Designing a minibinder against a C-type lysozyme inhibitor domain

The target is a C-type lysozyme inhibitor domain-containing protein from Rhodospirillales.

Target sequence: MNALEIAVFALALAGSGDPFVCQLQMNRVSCTNGYVASRNGQGNIEFDNGVEVLRLMDGTLAFSNGITTHWGSAGWVQFSNGMAVRRDRDGSFRSSNGLVCRAEGNMAAICAR

Starting binder: SSPKEQEFLLKDARGDLLMFMKGVETEEEFDALVKDEVGILKENGASKETIRAFISIAKAIKEEYFRQRQ

Structure prediction before any mutation:
């Protein structure tokens, strides 16, 4: 369970440029933008709002609300809702909406401008 | 971490590599991506066995990926 990864998923679901913080406690990541997720018994990420995130064999994602991902140009991963993210050399995720998500240790992530 | 959690960590790292490697043009860029994923595994409590398994998987993916790009 990875707070940074969940922060990126939460960013995709929110569709907002507002900064937020996510924290991992036990098997649960809670974000200040209202998203909360845990790993279910199948090993998939499940948000408290009912959205499940499946990782496909090629590494792409399928959200149960219909959001999917595909590879874009220049290292960007495109979400079907119009958002895109890129992994930078420092391990952070840059979003097309201007937010950058960074790990803060092994238990938190911060998404900010 | 439990054996089941180690399997999930490995699955997550492999999935991240597959998703983000598509934008990689050079072996150096690929190696940097693998190093980043190893760092995340360590931060999340991956065992040495899990990390070794990931590195082995990444090596196989790297060899196939760059062979196909020739």
């Amino acid at each position: 369970m990875n707070a940074l990864e969940i922060a990126v998923f939460a960013l995709a679901l929110a569709g907002s440029g507002d900064p937020f913080v996510c924290q991992l406690q036990m098997n649960r990541v809670s974000c200040t933008n209202g998203y909360v997720a845990s790993r279910n018994g199948q090993g998939n990420i499940e948000f408290d709002n009912g959205v499940e995130v499946l990782r496909l064999m090629d590494g792409t994602l399928a959200f149960s609300n219909g959001i999917t991902t595909h590879w874009g140009s220049a290292g960007w991963v495109q979400f079907s809702n119009g958002m895109a993210v890129r992994r930078d050399r420092d391990g952070s995720f840059r979003s097309s909406n201007g937010l950058v998500c960074r790990a803060e240790g092994n238990m938190a992530a911060i998404c900010a401008r | 971490s439990s054996p089941k959690e180690q399997e999930f960590l490995l699955k997550d790292a492999r999935g991240d590599l597959l998703m983000f490697m598509k934008g990689v043009e050079t072996e150096e860029e690929f190696d940097a991506l693998v190093k980043d994923e190893v760092g995340i595994l360590k931060e999340n409590g991956a065992s040495k066995e899990t990390i070794r398994a990931f590195i082995s998987i990444a090596k196989a993916i790297k060899e196939e990926y760059f062979r196909q790009r020739q």

All structures and outcomes here are computed predictions, and none comes from an experiment.

Q: The reference, meaning the best design so far, is at first the starting binder. Its Glu43, in helix 2, rests against the target's Asn106 and hydrogen bonds to it through the backbone. Would the replacement Glu43Lys be expected to raise or lower binding?

A: Neither; predicted binding is about the same, and the reference stays. Lys43 lies against the target's Ala103 instead, which suggests that neither the negative charge nor the Asn106 contact is essential.

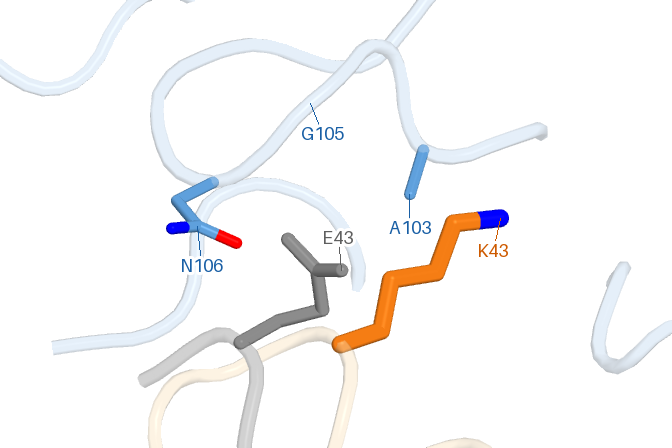
Glu43Lys near the target's Ala103, Gly105 and Asn106, with the old side chain gray, the new one orange and target residues blue. Here and below, any dashes link polar atoms that lie close in one sampled model; the description keeps to bonds found in a majority of the models.

Q: Binder Asp36, in helix 2, only grazes the target's Arg87, Asp88 and Arg89. Is it true, as my colleague thinks, that Asp36Ala binds more poorly than the reference?

A: No, predicted binding is comparable, and the reference is unchanged. Alanine brushes the same residues and Gly91. The aspartate seems to contribute little in this design, where binder Glu37 makes the salt bridge to Arg87.

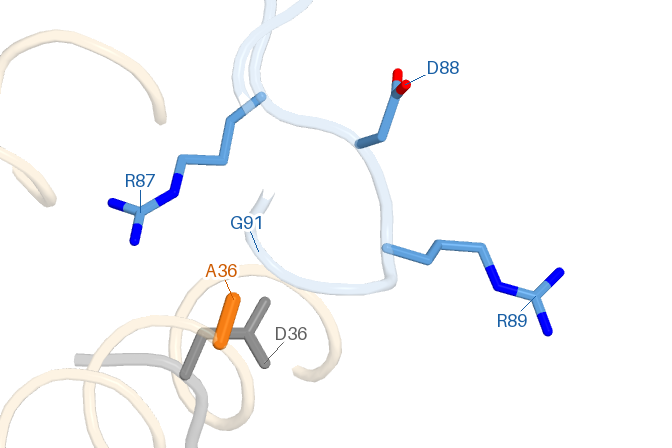
Asp36Ala beside the target's Arg87, Asp88, Arg89 and Gly91.

Q: Binder Asp12, in helix 1, forms a salt bridge with the target's Arg39 while sitting near the like charge of its Glu5. What is your verdict on Asp12Glu: a help, a hindrance, or neither?

A: A predicted help, and this becomes the reference. Glu12 keeps the salt bridge, remains near Glu5 and adds a hydrogen bond to the backbone of the target's Met1, probably thanks to its longer reach. Helix 2 also changes its contacts: Glu29 pairs with the target's Arg89, Asp36 takes over Arg87 from Glu37, and Asn44 hydrogen bonds to the Met1 backbone. The gain may be spread among these changes.

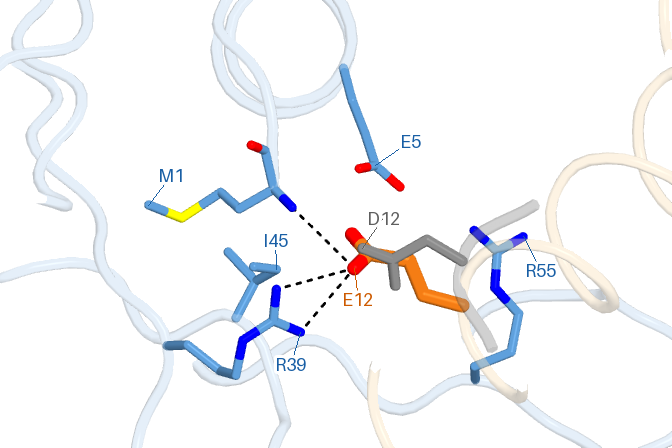
Asp12Glu with the target's Met1, Glu5, Arg39, Ile45 and Arg55.

Q: Binder Phe20, in helix 1, sits against the target's Val77, Arg87 and Phe93. Would you expect Phe20His to strengthen or weaken binding?

A: Weaken it greatly, according to the prediction, so this step is discarded. The variant finds no reliable position on the target. Histidine is smaller and more polar, and likely a poor match for this largely hydrophobic patch.

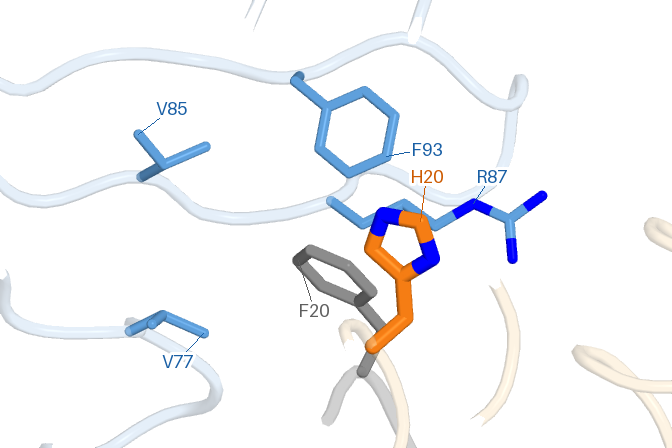
Phe20His among the target's Val77, Val85, Arg87 and Phe93.

Q: Binder Asn44, in helix 2, hydrogen bonds to the backbone of the target's Met1. My colleague expects Asn44Pro to bind less well than the reference. Do you agree?

A: Yes, the prediction agrees, and we keep asparagine. Pro44 touches the target's Asn2 but cannot donate a hydrogen bond, and it may distort the helix. Binder Glu37 and Ile40 gain contacts with Arg87, while the links from Leu18 to the target's Gly59, Met19 to Trp71 and Glu29 to Arg89 disappear, suggesting a wider shift in the fit.

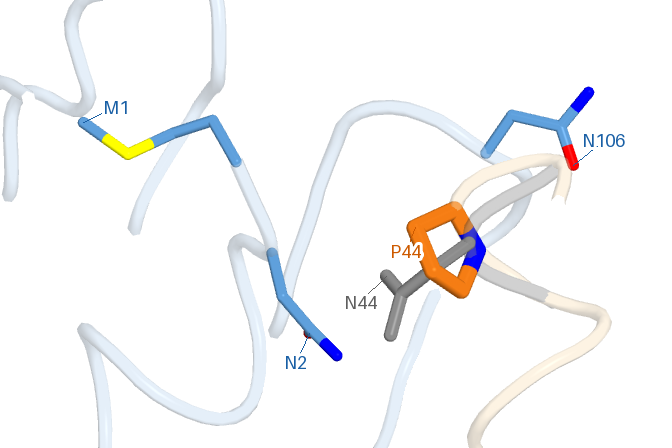
Asn44Pro near the target's Met1, Asn2 and Asn106, with the old binder laid onto the new pose.

Q: Binder Met19, in helix 1, nestles against the target's Leu61 and Val77, and its backbone hydrogen bonds to Trp71. Is Met19Arg a help, a hindrance, or neither?

A: A large predicted hindrance, and it is dropped. No dependable bound arrangement emerges. Burying a charge against leucine and valine is probably costly.

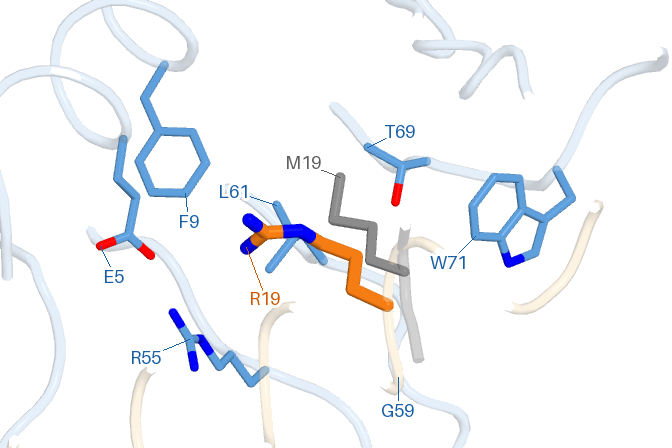
Met19Arg with the target's Glu5, Phe9, Arg55, Gly59, Leu61, Thr69 and Trp71.

Q: Binder Glu29, in helix 2, lies along the target's Arg89 and forms a salt bridge with it. Relative to the reference, should Glu29Arg raise or lower binding?

A: Lower it, most likely, so glutamate stays. Arg29 still touches Arg89, but two positive charges now meet, and their repulsion plausibly explains the loss. The salt bridge to the target's Arg87 also passes from Asp36 back to Glu37.

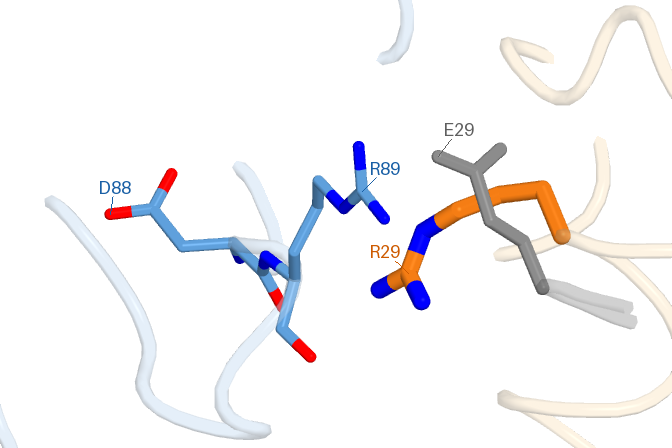
Glu29Arg beside the target's Asp88 and Arg89.

Q: Return to binder Met19, against the target's Leu61, Val77 and Trp71. Is my colleague correct that Met19Asn binds more poorly than the reference?

A: Yes, far more poorly in the prediction, and the reference stands. The variant cannot be placed on the target with confidence. Asparagine is uncharged but short and polar, so it probably leaves the hydrophobic surface poorly covered.

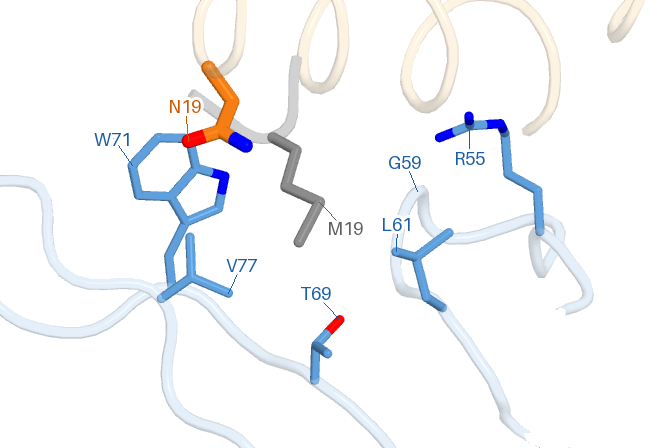
Met19Asn with the target's Arg55, Gly59, Leu61, Thr69, Trp71 and Val77.

Q: What is your verdict on Met19Tyr, which puts an aromatic ring where methionine meets the target's Leu61 and Val77?

A: A severe predicted hindrance, again with no trustworthy pose, so methionine remains. Tyrosine may be too bulky and rigid, and it carries a polar hydroxyl. Together, the replacements here suggest a site suited to a slender, flexible, nonpolar side chain.

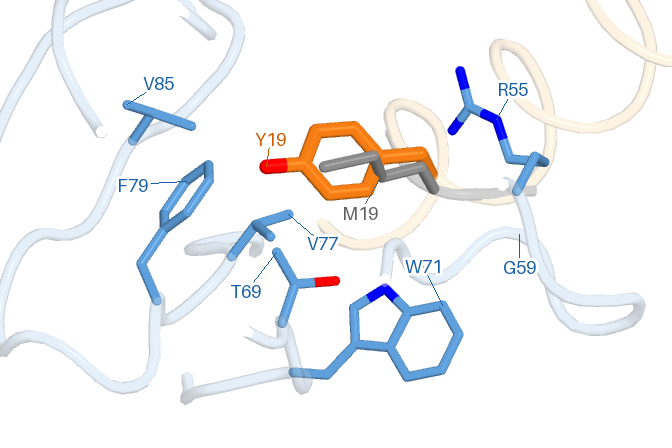
Met19Tyr laid onto the earlier design's pose, with the target's Arg55, Gly59, Thr69, Trp71, Val77, Phe79 and Val85.

Q: Binder Phe8, in helix 1, covers the target's Arg39, Gln42 and Gly43. Would Phe8Tyr be expected to raise or lower binding?

A: Lower it, most likely, and it is not kept. Tyr8 retains those contacts and adds a hydrogen bond to the backbone of the target's Gly41, so the contacts do not explain the decline. One possibility is that the bond fails to repay the cost of taking the hydroxyl out of water.

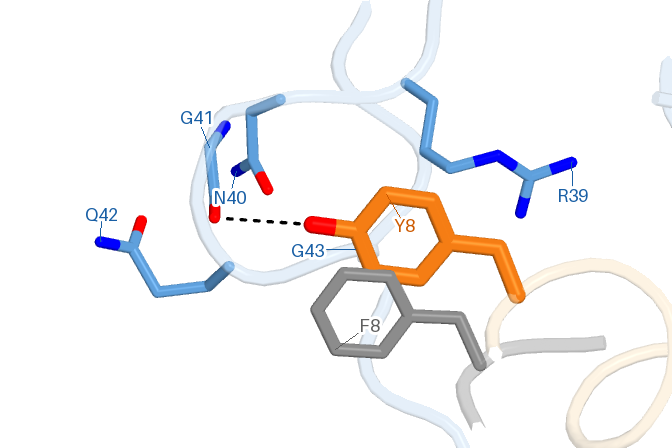
Phe8Tyr against the target's stretch from Arg39 to Gly43.

Q: My colleague thinks Phe8Trp, at that same spot over the target's Arg39, Gln42 and Gly43, binds more poorly than the reference. What is your opinion?

A: It is predicted to bind more strongly, and becomes the new reference. Trp8 keeps the old contacts and spreads onto the target's Gly41. Glycines leave the backbone exposed, and a broad, flat ring probably covers such a surface well.

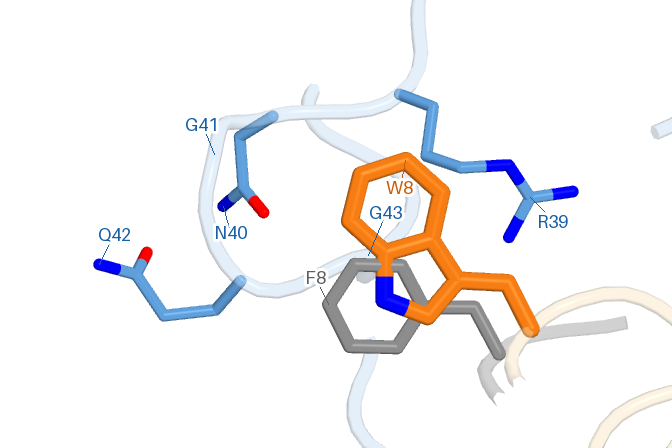
Phe8Trp against the target's stretch from Arg39 to Gly43.

Q: Binder Tyr65, in helix 3, makes no consistent contact with the target. Does Tyr65His help, hinder, or do neither?

A: It hinders predicted binding and is set aside. His65 has no consistent target contact either, so the interface offers no explanation. An effect on the binder's own fold is possible.

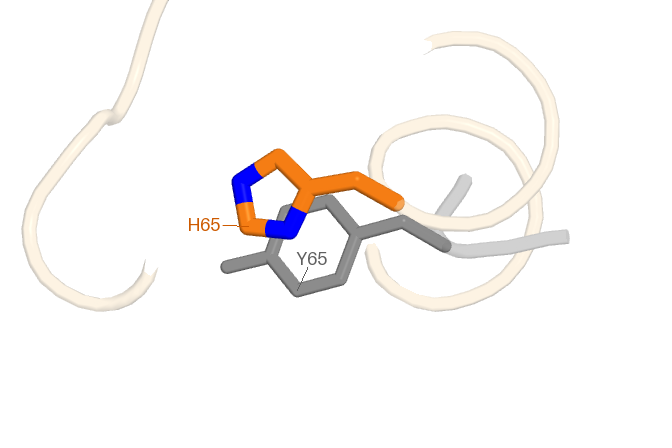
Tyr65His, with no target residue close enough to be drawn.

Q: In the current reference, which carries Phe8Trp + Asp12Glu, Asp36 forms a salt bridge with the target's Arg87. Would Asp36Ala be expected to raise or lower binding here?

A: Lower it sharply, the prediction says, so aspartate stays. Ala36 merely skims the target's Gly91. This replacement was neutral earlier, probably because Asp36 had no salt bridge to lose then. A residue's value can depend on the rest of the design.

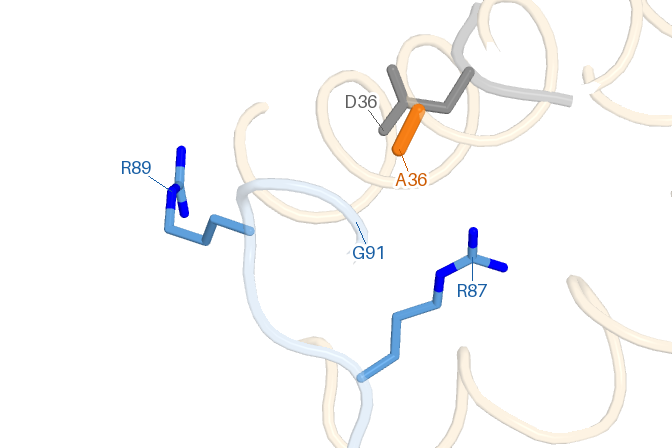
Asp36Ala with the target's Arg87, Arg89 and Gly91.

Q: Binder Glu12, near the target's Glu5, pairs with Arg39 and hydrogen bonds to the Met1 backbone. Is Glu12Ser the weaker binder, as my colleague suspects?

A: Yes, by a wide predicted margin, and it is not adopted. The variant has no convincing bound position. Serine removes the like charge beside Glu5, but it cannot form a salt bridge and is probably too short to reach Met1.

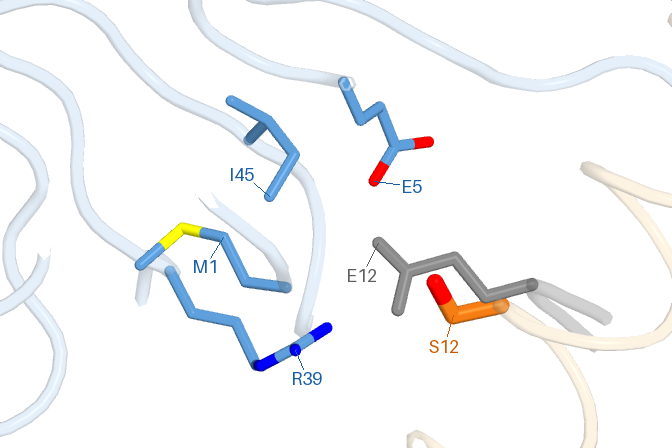
Glu12Ser with the target's Met1, Glu5, Arg39 and Ile45.

Q: Binder Leu33, in helix 2, leans on the target's Arg87. Could you give me your verdict on Leu33Tyr?

A: A predicted help, and it is carried forward as the reference. Tyr33 also lies against Arg87, where an aromatic ring may interact favorably with the flat, positive end of arginine. Helix 1 gains contacts that could share the credit: Lys11 with the target's Arg55, Glu12 with Glu5, and Phe20 with Val85.

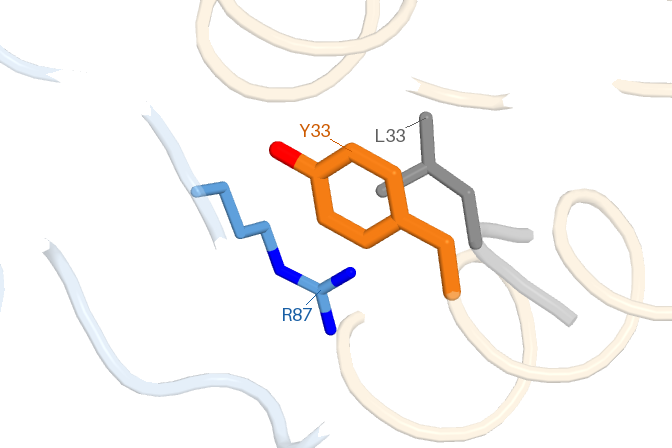
Leu33Tyr beside the target's Arg87.

Q: Binder Glu29 still rests on the target's Arg89 and forms a salt bridge with it. Would you expect Glu29Thr to raise or lower binding?

A: Lower it, most likely, and the reference holds. Thr29 touches Arg89 without the salt bridge. Binder Tyr33 gains a hydrogen bond to the backbone of the target's Arg87, and Glu37 a salt bridge to that residue, but these apparently do not compensate. As with Glu29Arg, the missing negative charge is the likely cause.

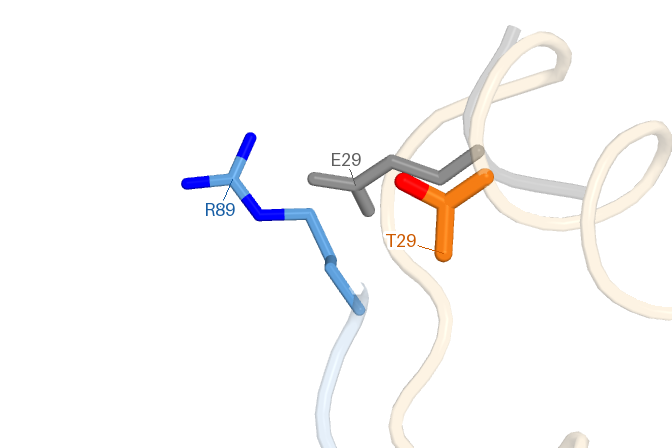
Glu29Thr beside the target's Arg89.

Q: Binder Asp36 remains paired with the target's Arg87. Is it true, as my colleague thinks, that Asp36Leu binds more poorly than the reference?

A: Yes, predicted binding falls, and aspartate is retained. Leu36 makes only glancing contact with the target's Arg89, Asp90 and Gly91. Binder Glu37 picks up a salt bridge to Arg87, which may be why the loss is milder than with the second Asp36Ala.

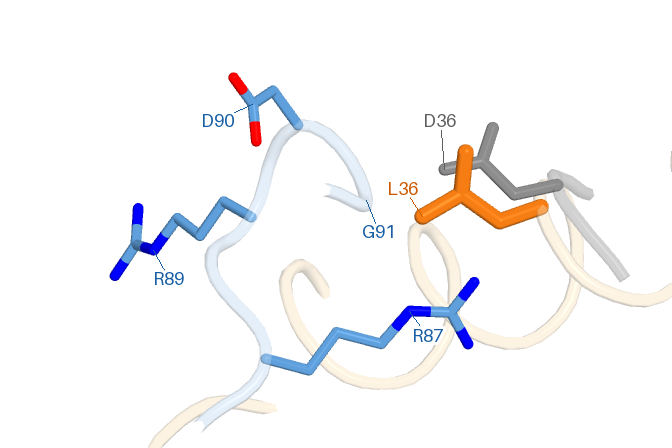
Asp36Leu with the target's Arg87, Arg89, Asp90 and Gly91.

The best design overall carries Phe8Trp + Asp12Glu + Leu33Tyr. It is predicted to bind far better than the starting binder, with a confidently modelled interface.

Final binder: SSPKEQEWLLKEARGDLLMFMKGVETEEEFDAYVKDEVGILKENGASKETIRAFISIAKAIKEEYFRQRQ

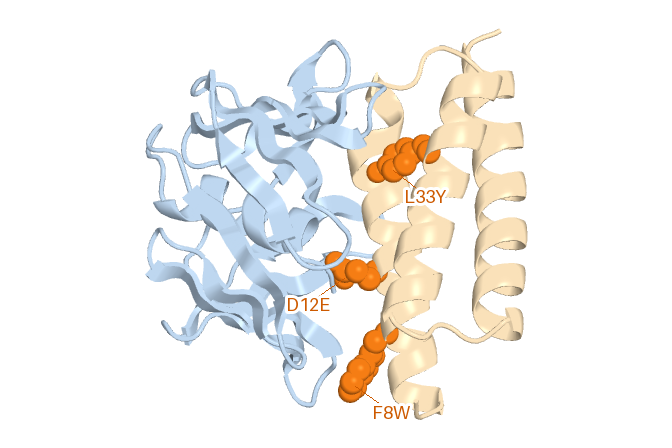
The final complex, with the target pale blue, the binder pale orange and the side chains that differ from the start as orange spheres.

The predictions favor a nonpolar center on binder helix 1, with flexible Met19 against the target's Leu61, Thr69 and Val77, and Phe20 against Val77, Val85, Arg87 and Phe93. Position 8 does best with a broad tryptophan ring over the target's Arg39 and Gly41 to Gly43. Position 12 favors glutamate, although its bonds to Arg39 and Met1 are not seen in the final model, so the reason is uncertain. Binder Asp16 pairs with the target's Arg55 but was never varied.

On helix 2, the predictions favor acidic side chains at 29 and 36 for the target's Arg89 and Arg87, tyrosine at 33 against Arg87, and asparagine at 44 for the Met1 backbone, while position 43 tolerates lysine. They argue against charged, polar or bulky replacements at 19, histidine at 20 or 65, tyrosine at 8, serine at 12, proline at 44, and removing or reversing an acidic charge that is paired with a target arginine.